A glutamate on a strand of Haloferax ferredoxin, a small iron–sulfur electron carrier, offered antibodies both a charged side chain and a backbone open to hydrogen bonding. It lay in a patch rich in acidic residues and dotted with hydrophobic ones.

Target sequence: MFEIEIDRDACDGIFACLTRDERFIEDDDGLATVDPNAAGVVSVSRDGDRVVATVDGDIDDANLAAKACPPNAIVIREAET

Starting antibody Fv, numbered sequentially along each chain: VH: QVQLQQSGPGLVKPSGTLSLTCAVSGASPSSGYIGSWVRQSPGRGLEWIGGITNRGRTYYSPSLKSRVTMSVDQPKNQFSLHLTSVTAADTAVYYCARREDYSAYWGQGTLVTVSS VL: DIQLTQSPSSLSVSVGDRVTITCRASQAIKKNLAWYQQKPGKAPKLLLYAVSNLQSGVPSRFSGSGSGTDFTLTISSLQPEDFATYYCQHGLQRLFFGGGTKVEIK

Modelled complex:
């Protein structure tokens, strides 16, 4: 299980990340978020410009999405031991 | 050198199905992208029809979603549009486009005429 | 759904003129705005993405600015090859286009 964190304020609104991982979607503001109905997505929460999703599924696509975006716009955190 | 080549019939009878395919060369079929279809009537602007990811997730224009389906053939690096129950209002130039990273690539366009 | 309103719908200009085209979004969008050029009989061509970033191969006389709801495309000194229709565009998964601005030679 891992977390996806999106800093919507750091995001430039261009969406290489969204093409790497289908769990990412554009919201009505034209910024990245996580689809709460996508496979493996357990929860999605938003507090201001910060989106956090908990995902039980494939982390590799999420890591590719994070690499495609500006630094710190998308952060992937694995579960702690 | 990413190139999009459109194919499909340019004449469709009313109530028939419009079917177009976009073949991509110079880009990986497995890299992330969104393949989109956009149409343009003579003298009018651009109208988005829908899009499909390389893994098959679809997004359809709300005004067309009851009549549109899209598919992707990842091994052939192709994506396709099917629009059912066409009328004269569907006569337009149809473009495919591929969006990936910070780039957009467009097909040459296909004039589709709906006529008896 | 977001609507994009371009103005003017057309303009007549001379080579060397500074051209300014505006695009207004019906709600605030951050930087998710692109500009396209379309010549007769051709597909649209991406000029700028994320408001102000030039696509590779696009001349530096093209520039973009704006944020929120108000965006501008500027051609600093119009060249003969710049006669075209220009569209603003928002979105990636869902695409929203402005109505277009036709730039014609005077």
């Amino acid at each position: 299980m891992f977390e996806i964190e999106i800093d919507r304020d750091a995001c430039d609104g261009i969406f290489a990340c969204l093409t790497r991982d289908e769990r990412f979607i554009e919201d009505d503001d034209g910024l990245a978020t996580v689809d709460p109905n996508a496979a493996g997505v357990v929860s999605v929460s938003r507090d201001g410009d910060r989106v956090v999703a908990t995902v039980d599924g494939d982390i590799d696509d999420a890591n590719l999405a994070a690499k495609a975006c500006p630094p710190n716009a998308i952060v992937i955190r694995e579960a702690e031991t | 050198q990413v190139q999009l080549q459109q194919s499909g019939p340019g004449l469709v009878k009313p109530s028939g199905t419009l079917s177009l395919t976009c073949a991509v060369s110079g880009a990986s079929p497995s890299s992330g992208y969104i393949g989109s279809w956009v149409r343009q009537s003579p003298g009018r602007g651009l109208e988005w029809i829908g899009g499909i990811t390389n893994r098959g997730r679809t997004y359809y224009s709300p005004s067309l979603k009851s009549r549109v389906t899209m598919s992707v053939d990842q091994p052939k690096n192709q994506f396709s549009l099917h629009l059912t129950s066409v009328t004269a209002a569907d006569t337009a130039v149809y473009y495919c486009a591929r969006r990936e990273d910070y780039s957009a690539y467009w097909g040459q366009g296909t004039l589709v005429t709906v006529s008896s | 759904d977001i609507q994009l309103t371009q103005s003017p719908s057309s303009l007549s200009v001379s080579v060397g003129d500074r051209v300014t085209i505006t695009c207004r979004a019906s709600q605030a969008i951050k930087k998710n705005l692109a500009w396209y050029q379309q010549k007769p009989g051709k597909a649209p061509k991406l000029l700028l993405y994320a408001v102000s970033n030039l696509q590779s191969g696009v001349p530096s006389r093209f520039s973009g600015s704006g944020s929120g709801t108000d965006f501008t495309l500027t051609i600093s000194s119009l060249q003969p090859e710049d006669f075209a229709t220009y569209y603003c565009q928002h979105g990636l998964q869902r695409l929203f286009f402005g109505g277009g601005t036709k730039v014609e030679i005077k």

That glutamate, target E26, faced CDR-L3, while CDR-L1 lay along target D9, D12 and L31, and CDR-H2 reached target E22 and D61. Each round made substitutions in the incumbent, the best design so far. All structures and outcomes here were computed, and none was confirmed by experiment.

Round 1 tried heavy-chain Y102→G in CDR-H3, where the tyrosine only brushed target D12, A68 and P70. The prediction was essentially no change in affinity, and the starting design remained the incumbent. Glycine grazed target F15 instead, suggesting that the ring had contributed little in this pose.

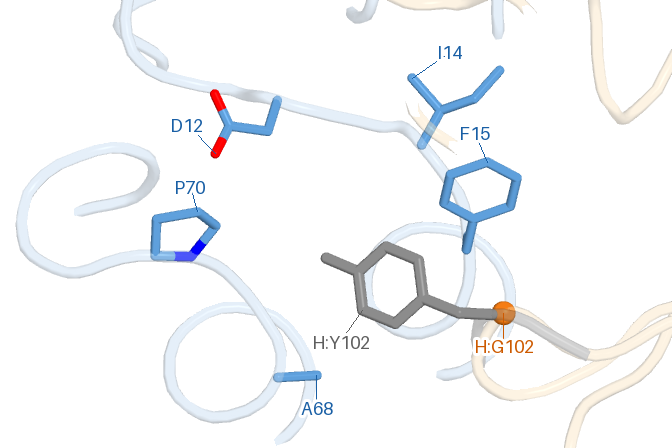
Heavy-chain Y102→G near target D12, F15, A68 and P70, with the old side chain gray, the new one orange and target residues blue. In every panel, a dashed line is a polar contact in that particular model; only those that persist from model to model count as bonds in the text.

Round 2 made light-chain Q93→V in CDR-L3. The glutamine had hydrogen-bonded to the backbone of target F24 and E26 and rested against I25 and E26. The modelled interaction benefited, and the variant became the incumbent. Valine kept only a backbone hydrogen bond to target E26, but the interface shifted: heavy-chain R55 and Y59 gained bonds to the target backbone, while heavy-chain D101 lost its salt bridge to target R20. The gain may have come from this resettling rather than from valine's own contacts.

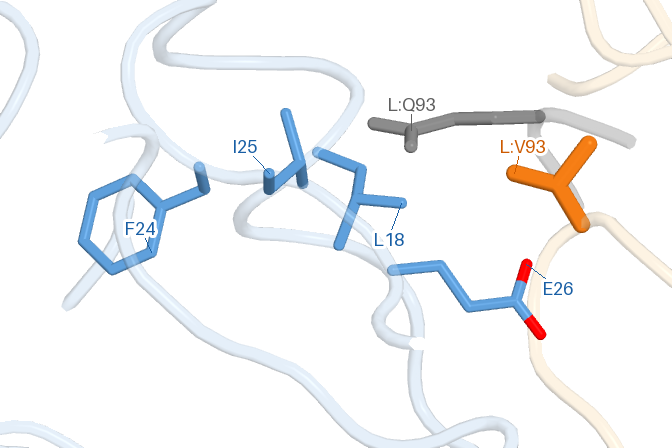
Light-chain Q93→V beside target L18, F24, I25 and E26.

Round 3 combined heavy-chain I34→P with light-chain R94→T. The CDR-H1 isoleucine had leaned on target F15, and the CDR-L3 arginine had formed salt bridges with target E26 and D28. Predicted engagement fell far below the incumbent's, and the pair was discarded. The variant could not be placed reliably on the target. Proline may have distorted its loop, and threonine cannot form salt bridges, but neither effect was isolated.

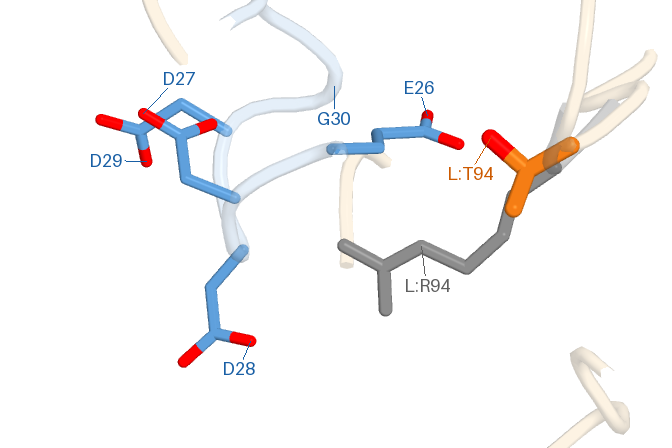
Light-chain R94→T near target E26 to G30, with the variant laid onto the earlier design's pose.

Round 4 tested heavy-chain R99→D in CDR-H3, where the arginine lay against target F15. A large loss of affinity was predicted, so the incumbent stayed. Again the pose was uncertain. Trading a long, positive side chain for a short, negative one plausibly removed packing and added repulsion from this acidic target.

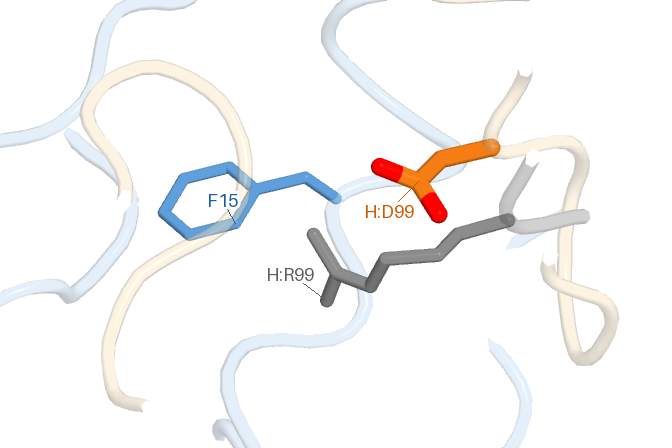
Heavy-chain R99→D beside target F15.

Round 5 introduced heavy-chain A104→S at a CDR-H3 position with no lasting hold on the target. The computed interaction was about the same, and alanine stayed. Serine made no consistent contact either, so its hydroxyl apparently had nothing to offer.

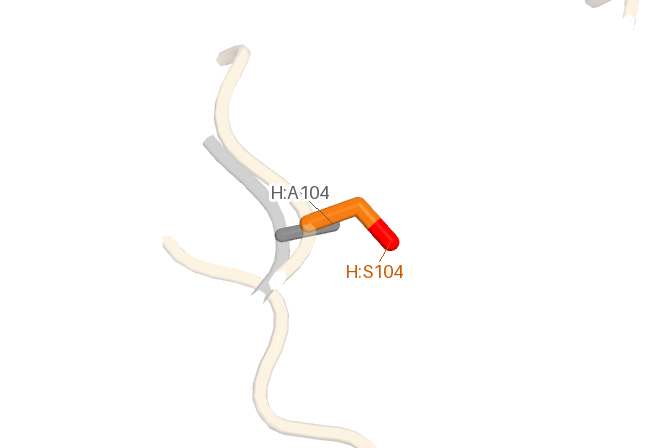
Heavy-chain A104→S, with no target residue close enough to draw.

Round 6 paired light-chain L92→G with V93→W. The leucine had spread across target G13, F15, E26, G30, L31 and A32, while the valine contributed a backbone bond to target E26. Modelled engagement improved, and both substitutions entered the incumbent. Glycine made only glancing contacts, but tryptophan settled against target F15, L18 and E26, and heavy-chain I34 and T53 met target T19. Removing one side chain may have made room for a broad ring next door, although the credit belonged to the pair.

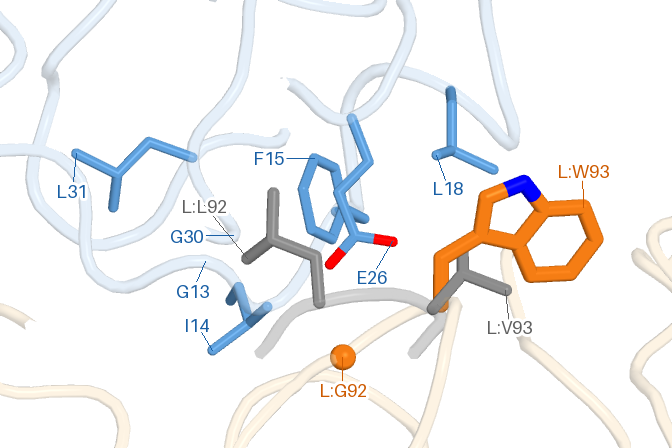
Light-chain L92→G and V93→W among target G13, F15, L18, E26 and L31.

Round 7 tried heavy-chain D101→F in CDR-H3, where the aspartate rested on target P70. No clear change in affinity was predicted, and the substitution was dropped. Phenylalanine touched target I14 and A16 as well as P70. The contacts did not explain why this extra hydrophobic packing brought no advantage.

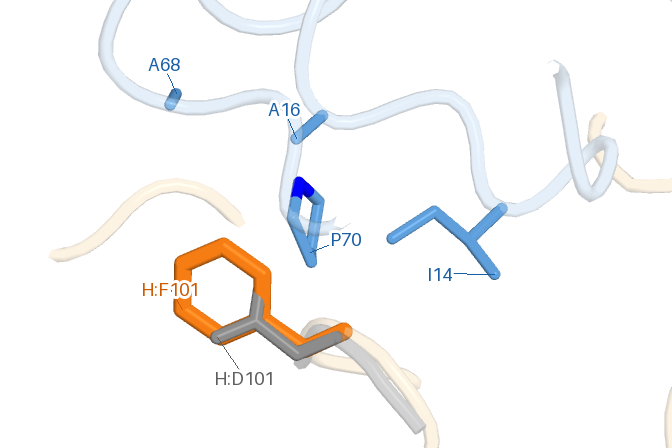
Heavy-chain D101→F near target I14, A16, A68 and P70.

Round 8 made heavy-chain R57→S in CDR-H2. The arginine had hydrogen-bonded to the backbone of target L18, E22 and F24 and pressed against L18 and E22. The modelled interaction suffered, and arginine stayed. Serine bonded only to target E22, and light-chain K31 and R94 lost salt bridges elsewhere. A lone short hydroxyl probably could not replace a guanidinium group, which can donate to several backbone carbonyls at once.

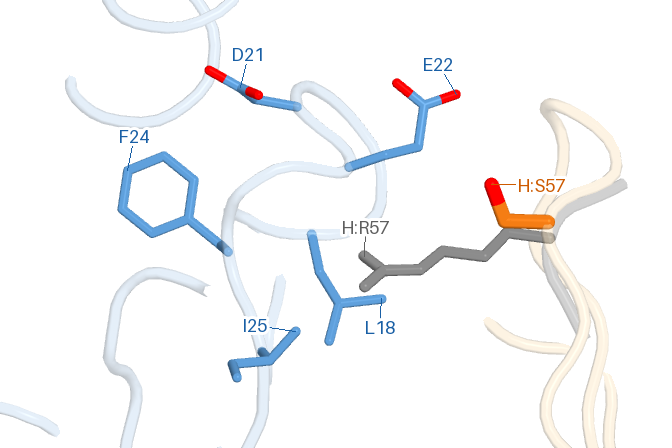
Heavy-chain R57→S beside target L18, E22 and F24.

Round 9 combined heavy-chain Y33→R with light-chain G92→T. The CDR-H1 tyrosine had skimmed target T19, and the glycine had lightly met target G13, F15 and E26. Predicted engagement was reduced, and neither was kept. Threonine bonded to the backbone of target G13 and E26 and touched F15, but light-chain N32 lost its hold on G13. The new arginine sat near the like charge of target R20. Either crowding or repulsion could have been responsible.

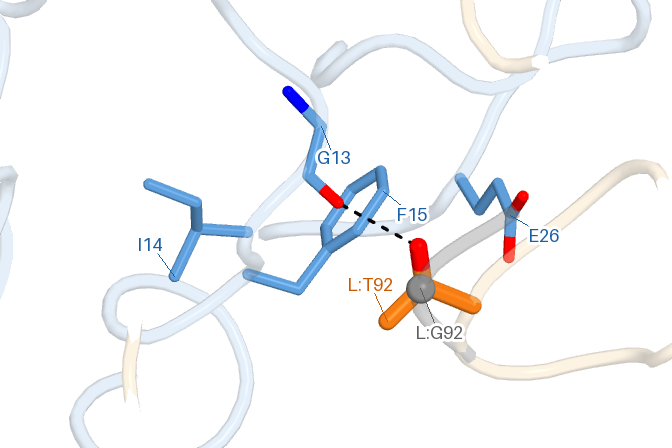
Light-chain G92→T beside target G13, I14, F15 and E26.

Round 10 tested heavy-chain Y102→R with light-chain K30→I. By now the tyrosine hydrogen-bonded to target D12 and lay against I14 and P70, while the CDR-L1 lysine formed salt bridges with target D9 and D49. The prediction was a loss of affinity, and the incumbent held. Arginine retained target I14 and P70 but missed D12, and isoleucine touched target D29 and L31 with no charge to offer. The lost polar contacts were a likely cost, though their shares could not be separated.

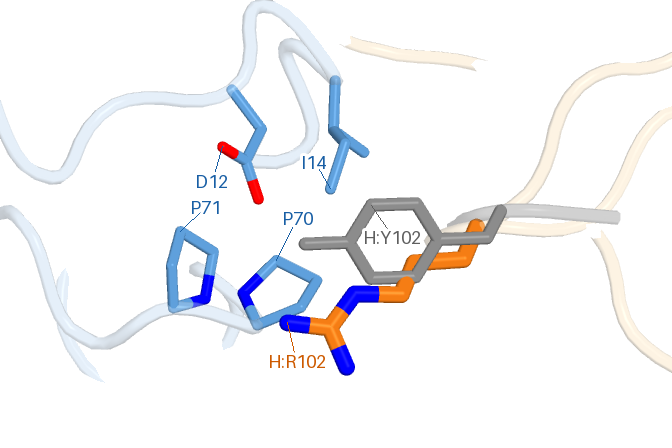
Heavy-chain Y102→R near target D12, I14, P70 and P71.

Round 11 introduced heavy-chain S31→A in CDR-H1, where the serine had no regular partner on the target. The computed interaction was practically unaffected, and serine stayed. Alanine likewise remained out of contact, as expected for a small change away from the interface.

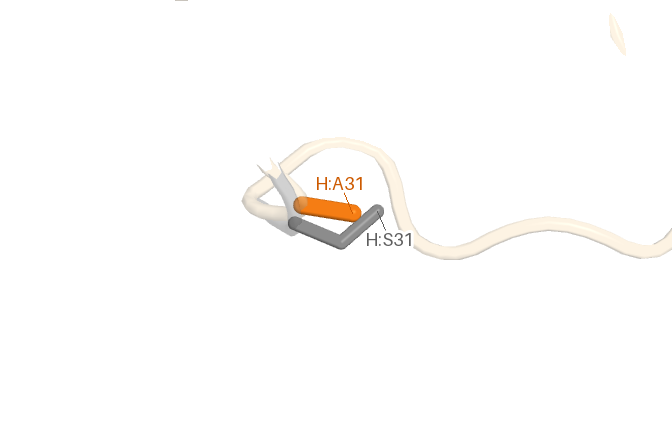
Heavy-chain S31→A, with no target residue within drawing distance.

Round 12 made light-chain K31→N in CDR-L1, replacing a lysine that formed a salt bridge with target D12. Modelled engagement declined, so lysine was retained. Asparagine still hydrogen-bonded to target D12, but the bridge from light-chain R94 to target E26 also disappeared. A neutral amide seemed a poor substitute for a positive charge beside this aspartate.

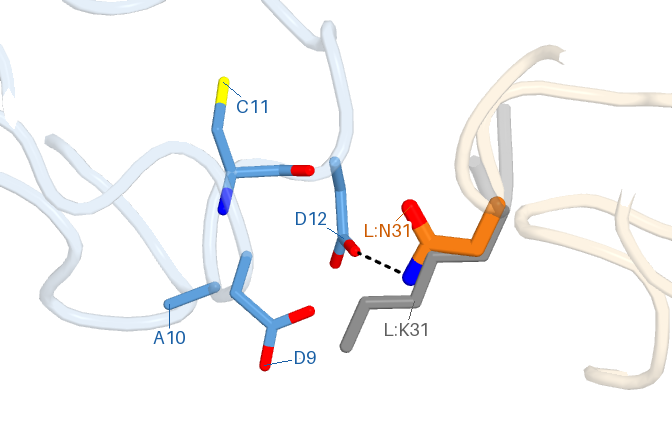
Light-chain K31→N beside target D9, A10, C11 and D12.

Round 13 tried light-chain N32→V in CDR-L1. The asparagine had touched target D12 and G13 and hydrogen-bonded to the G13 backbone. A gain of affinity was predicted, and the variant became the incumbent. Valine nestled against target G13 and L31, and light-chain W93 gained a backbone bond to target E26. A compact hydrophobic group probably suited this glycine and leucine surface well enough to outweigh the lost hydrogen bond.

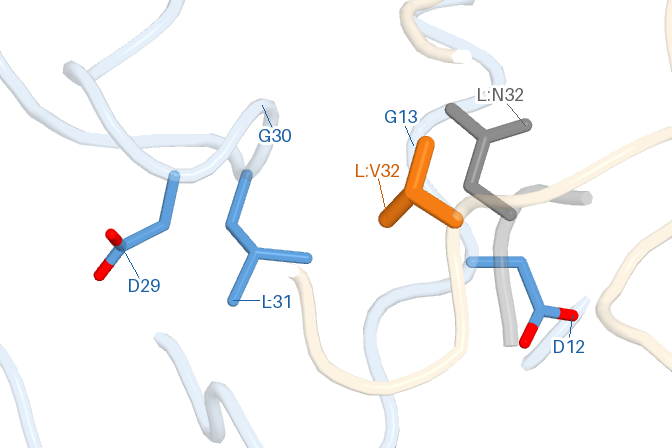
Light-chain N32→V near target D12, G13, G30 and L31.

Round 14 tested light-chain R94→G alone. The arginine had lain along target E26, forming a salt bridge with it and bonding to the backbone of target D27. The modelled interaction weakened, and arginine stayed. Glycine preserved only the backbone bond to target E26. This suggested that the side chain's charge and reach mattered, consistent with round 3.

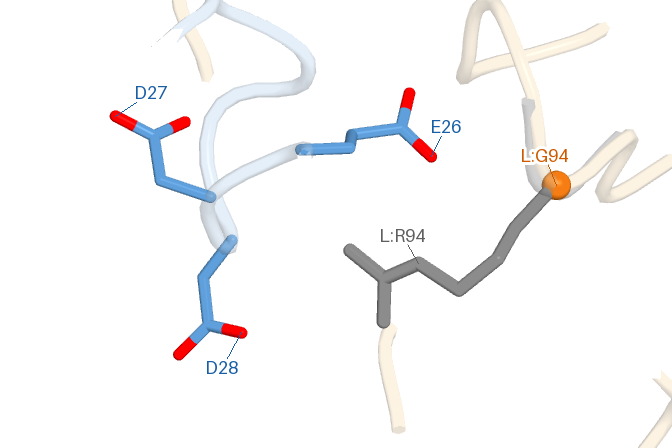
Light-chain R94→G beside target E26, D27 and D28.

Round 15 paired light-chain Q27→K with I29→Q in CDR-L1. The glutamine had hydrogen-bonded to target D29 and the D28 backbone, while the isoleucine just reached target D29. Predicted engagement was comparable to the incumbent's, and neither was adopted. Lysine formed a salt bridge with target D29, and the new glutamine remained peripheral. Exchanging hydrogen bonds for a salt bridge may have been an even trade.

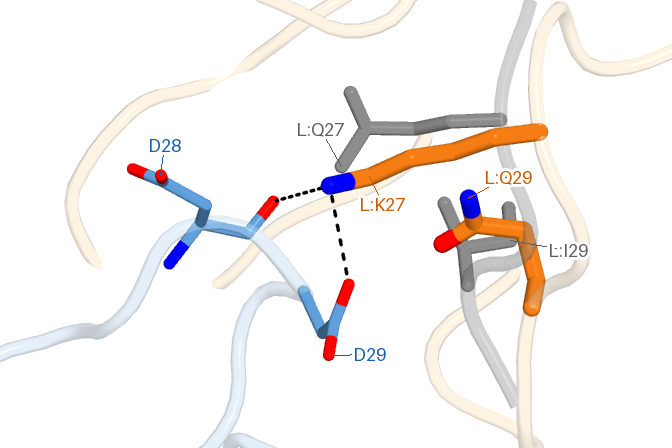
Light-chain Q27→K and I29→Q near target D28 and D29.

Round 16 introduced light-chain H90→R in CDR-L3, where the histidine only grazed target D29 and G30. Computed affinity fell, and histidine stayed. Arginine formed a salt bridge with target E26, but light-chain G92 lost its backbone bond to that residue, and light-chain Q27 lost its bond to target D28. The longer side chain probably unsettled its neighbours while pairing with a glutamate that already had a partner.

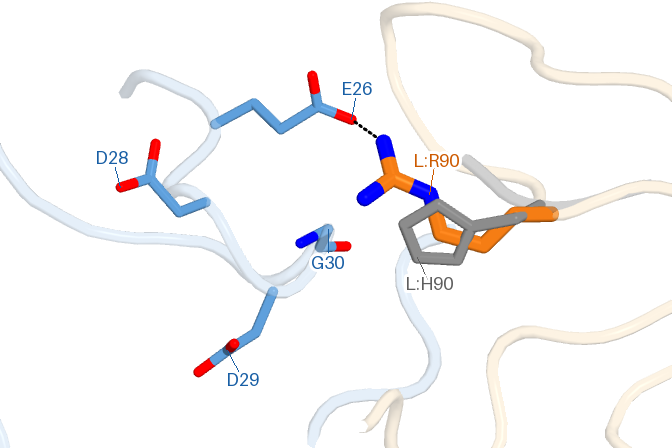
Light-chain H90→R near target E26, D28, D29 and G30.

Round 17 made light-chain G92→K, at a glycine whose backbone bonded to target E26. The predicted interaction suffered, and the incumbent was unchanged. Lysine kept that bond, added one to the backbone of target I14 and touched F15. However, heavy-chain D101 and Y102 left target P70, and heavy-chain I34 left target T19, suggesting that the added bulk shifted the antibody.

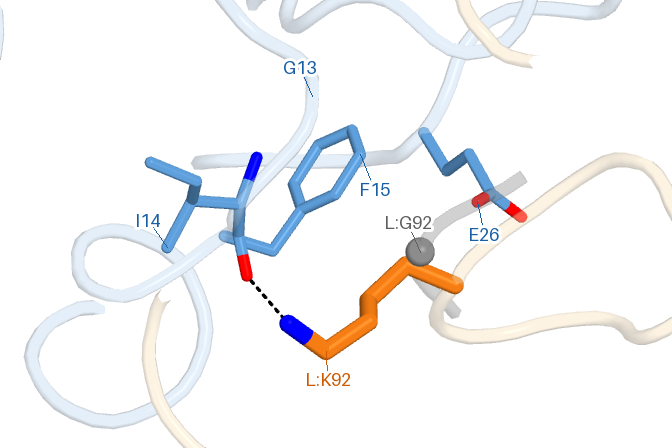
Light-chain G92→K beside target G13, I14, F15 and E26.

Round 18 tried light-chain G92→Y at the same backbone-bonded glycine. Modelled engagement was lower, and glycine stayed. Tyrosine lay against target G13 and I14, but the bond to target E26 vanished, light-chain V32 lost its packing, and light-chain K30 lost its bridge to target D9. Like threonine and lysine, tyrosine appeared to gain contacts at other residues' expense.

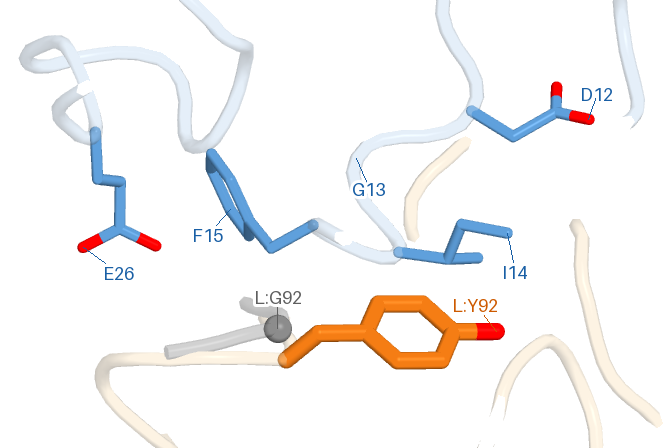
Light-chain G92→Y near target D12, G13, I14, F15 and E26.

The best design overall was the incumbent from round 13, carrying light-chain N32→V, L92→G and Q93→W (by way of valine) with an unchanged heavy chain. Its interface was confidently modelled, and its predicted binding was far better than the starting design's.

Final sequence: VH: QVQLQQSGPGLVKPSGTLSLTCAVSGASPSSGYIGSWVRQSPGRGLEWIGGITNRGRTYYSPSLKSRVTMSVDQPKNQFSLHLTSVTAADTAVYYCARREDYSAYWGQGTLVTVSS VL: DIQLTQSPSSLSVSVGDRVTITCRASQAIKKVLAWYQQKPGKAPKLLLYAVSNLQSGVPSRFSGSGSGTDFTLTISSLQPEDFATYYCQHGGWRLFFGGGTKVEIK

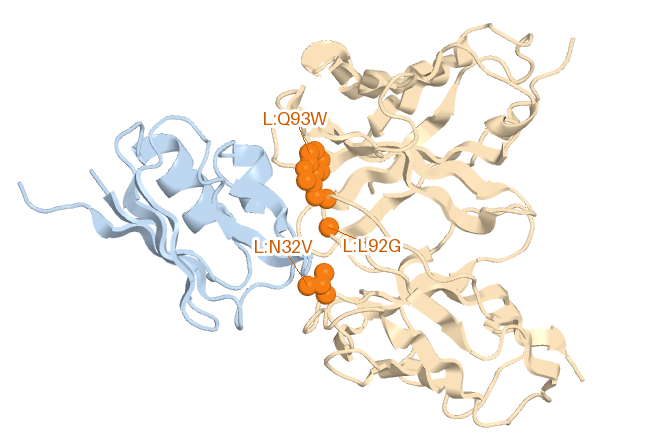
The whole final complex, with the target pale blue, the binder pale orange and side chains that differ from the start shown as orange spheres.

The predictions favored a CDR-L3 that followed the backbone of target E26, with glycine at light-chain 92, tryptophan at 93 against target L18, and arginine at 94 pairing with the glutamate. They also favored a small hydrophobic side chain at light-chain 32, against target G13 and L31. Around this core, they preferred long, positive side chains: light-chain K31 at target D12, heavy-chain R57 at the backbone of target L18, E22 and F24, and probably light-chain K30 at target D9 and D49. Heavy-chain R55 at target D61 belonged to the same pattern but went untested.

The changes to avoid were removing those charges, placing an acid at heavy-chain 99, and adding bulk at light-chain 92 beside the tryptophan. Extra positive charge was no general remedy, since arginine at light-chain 90 and lysine at 92 both lowered predicted affinity. The models favored new contacts that left the surrounding network largely in place.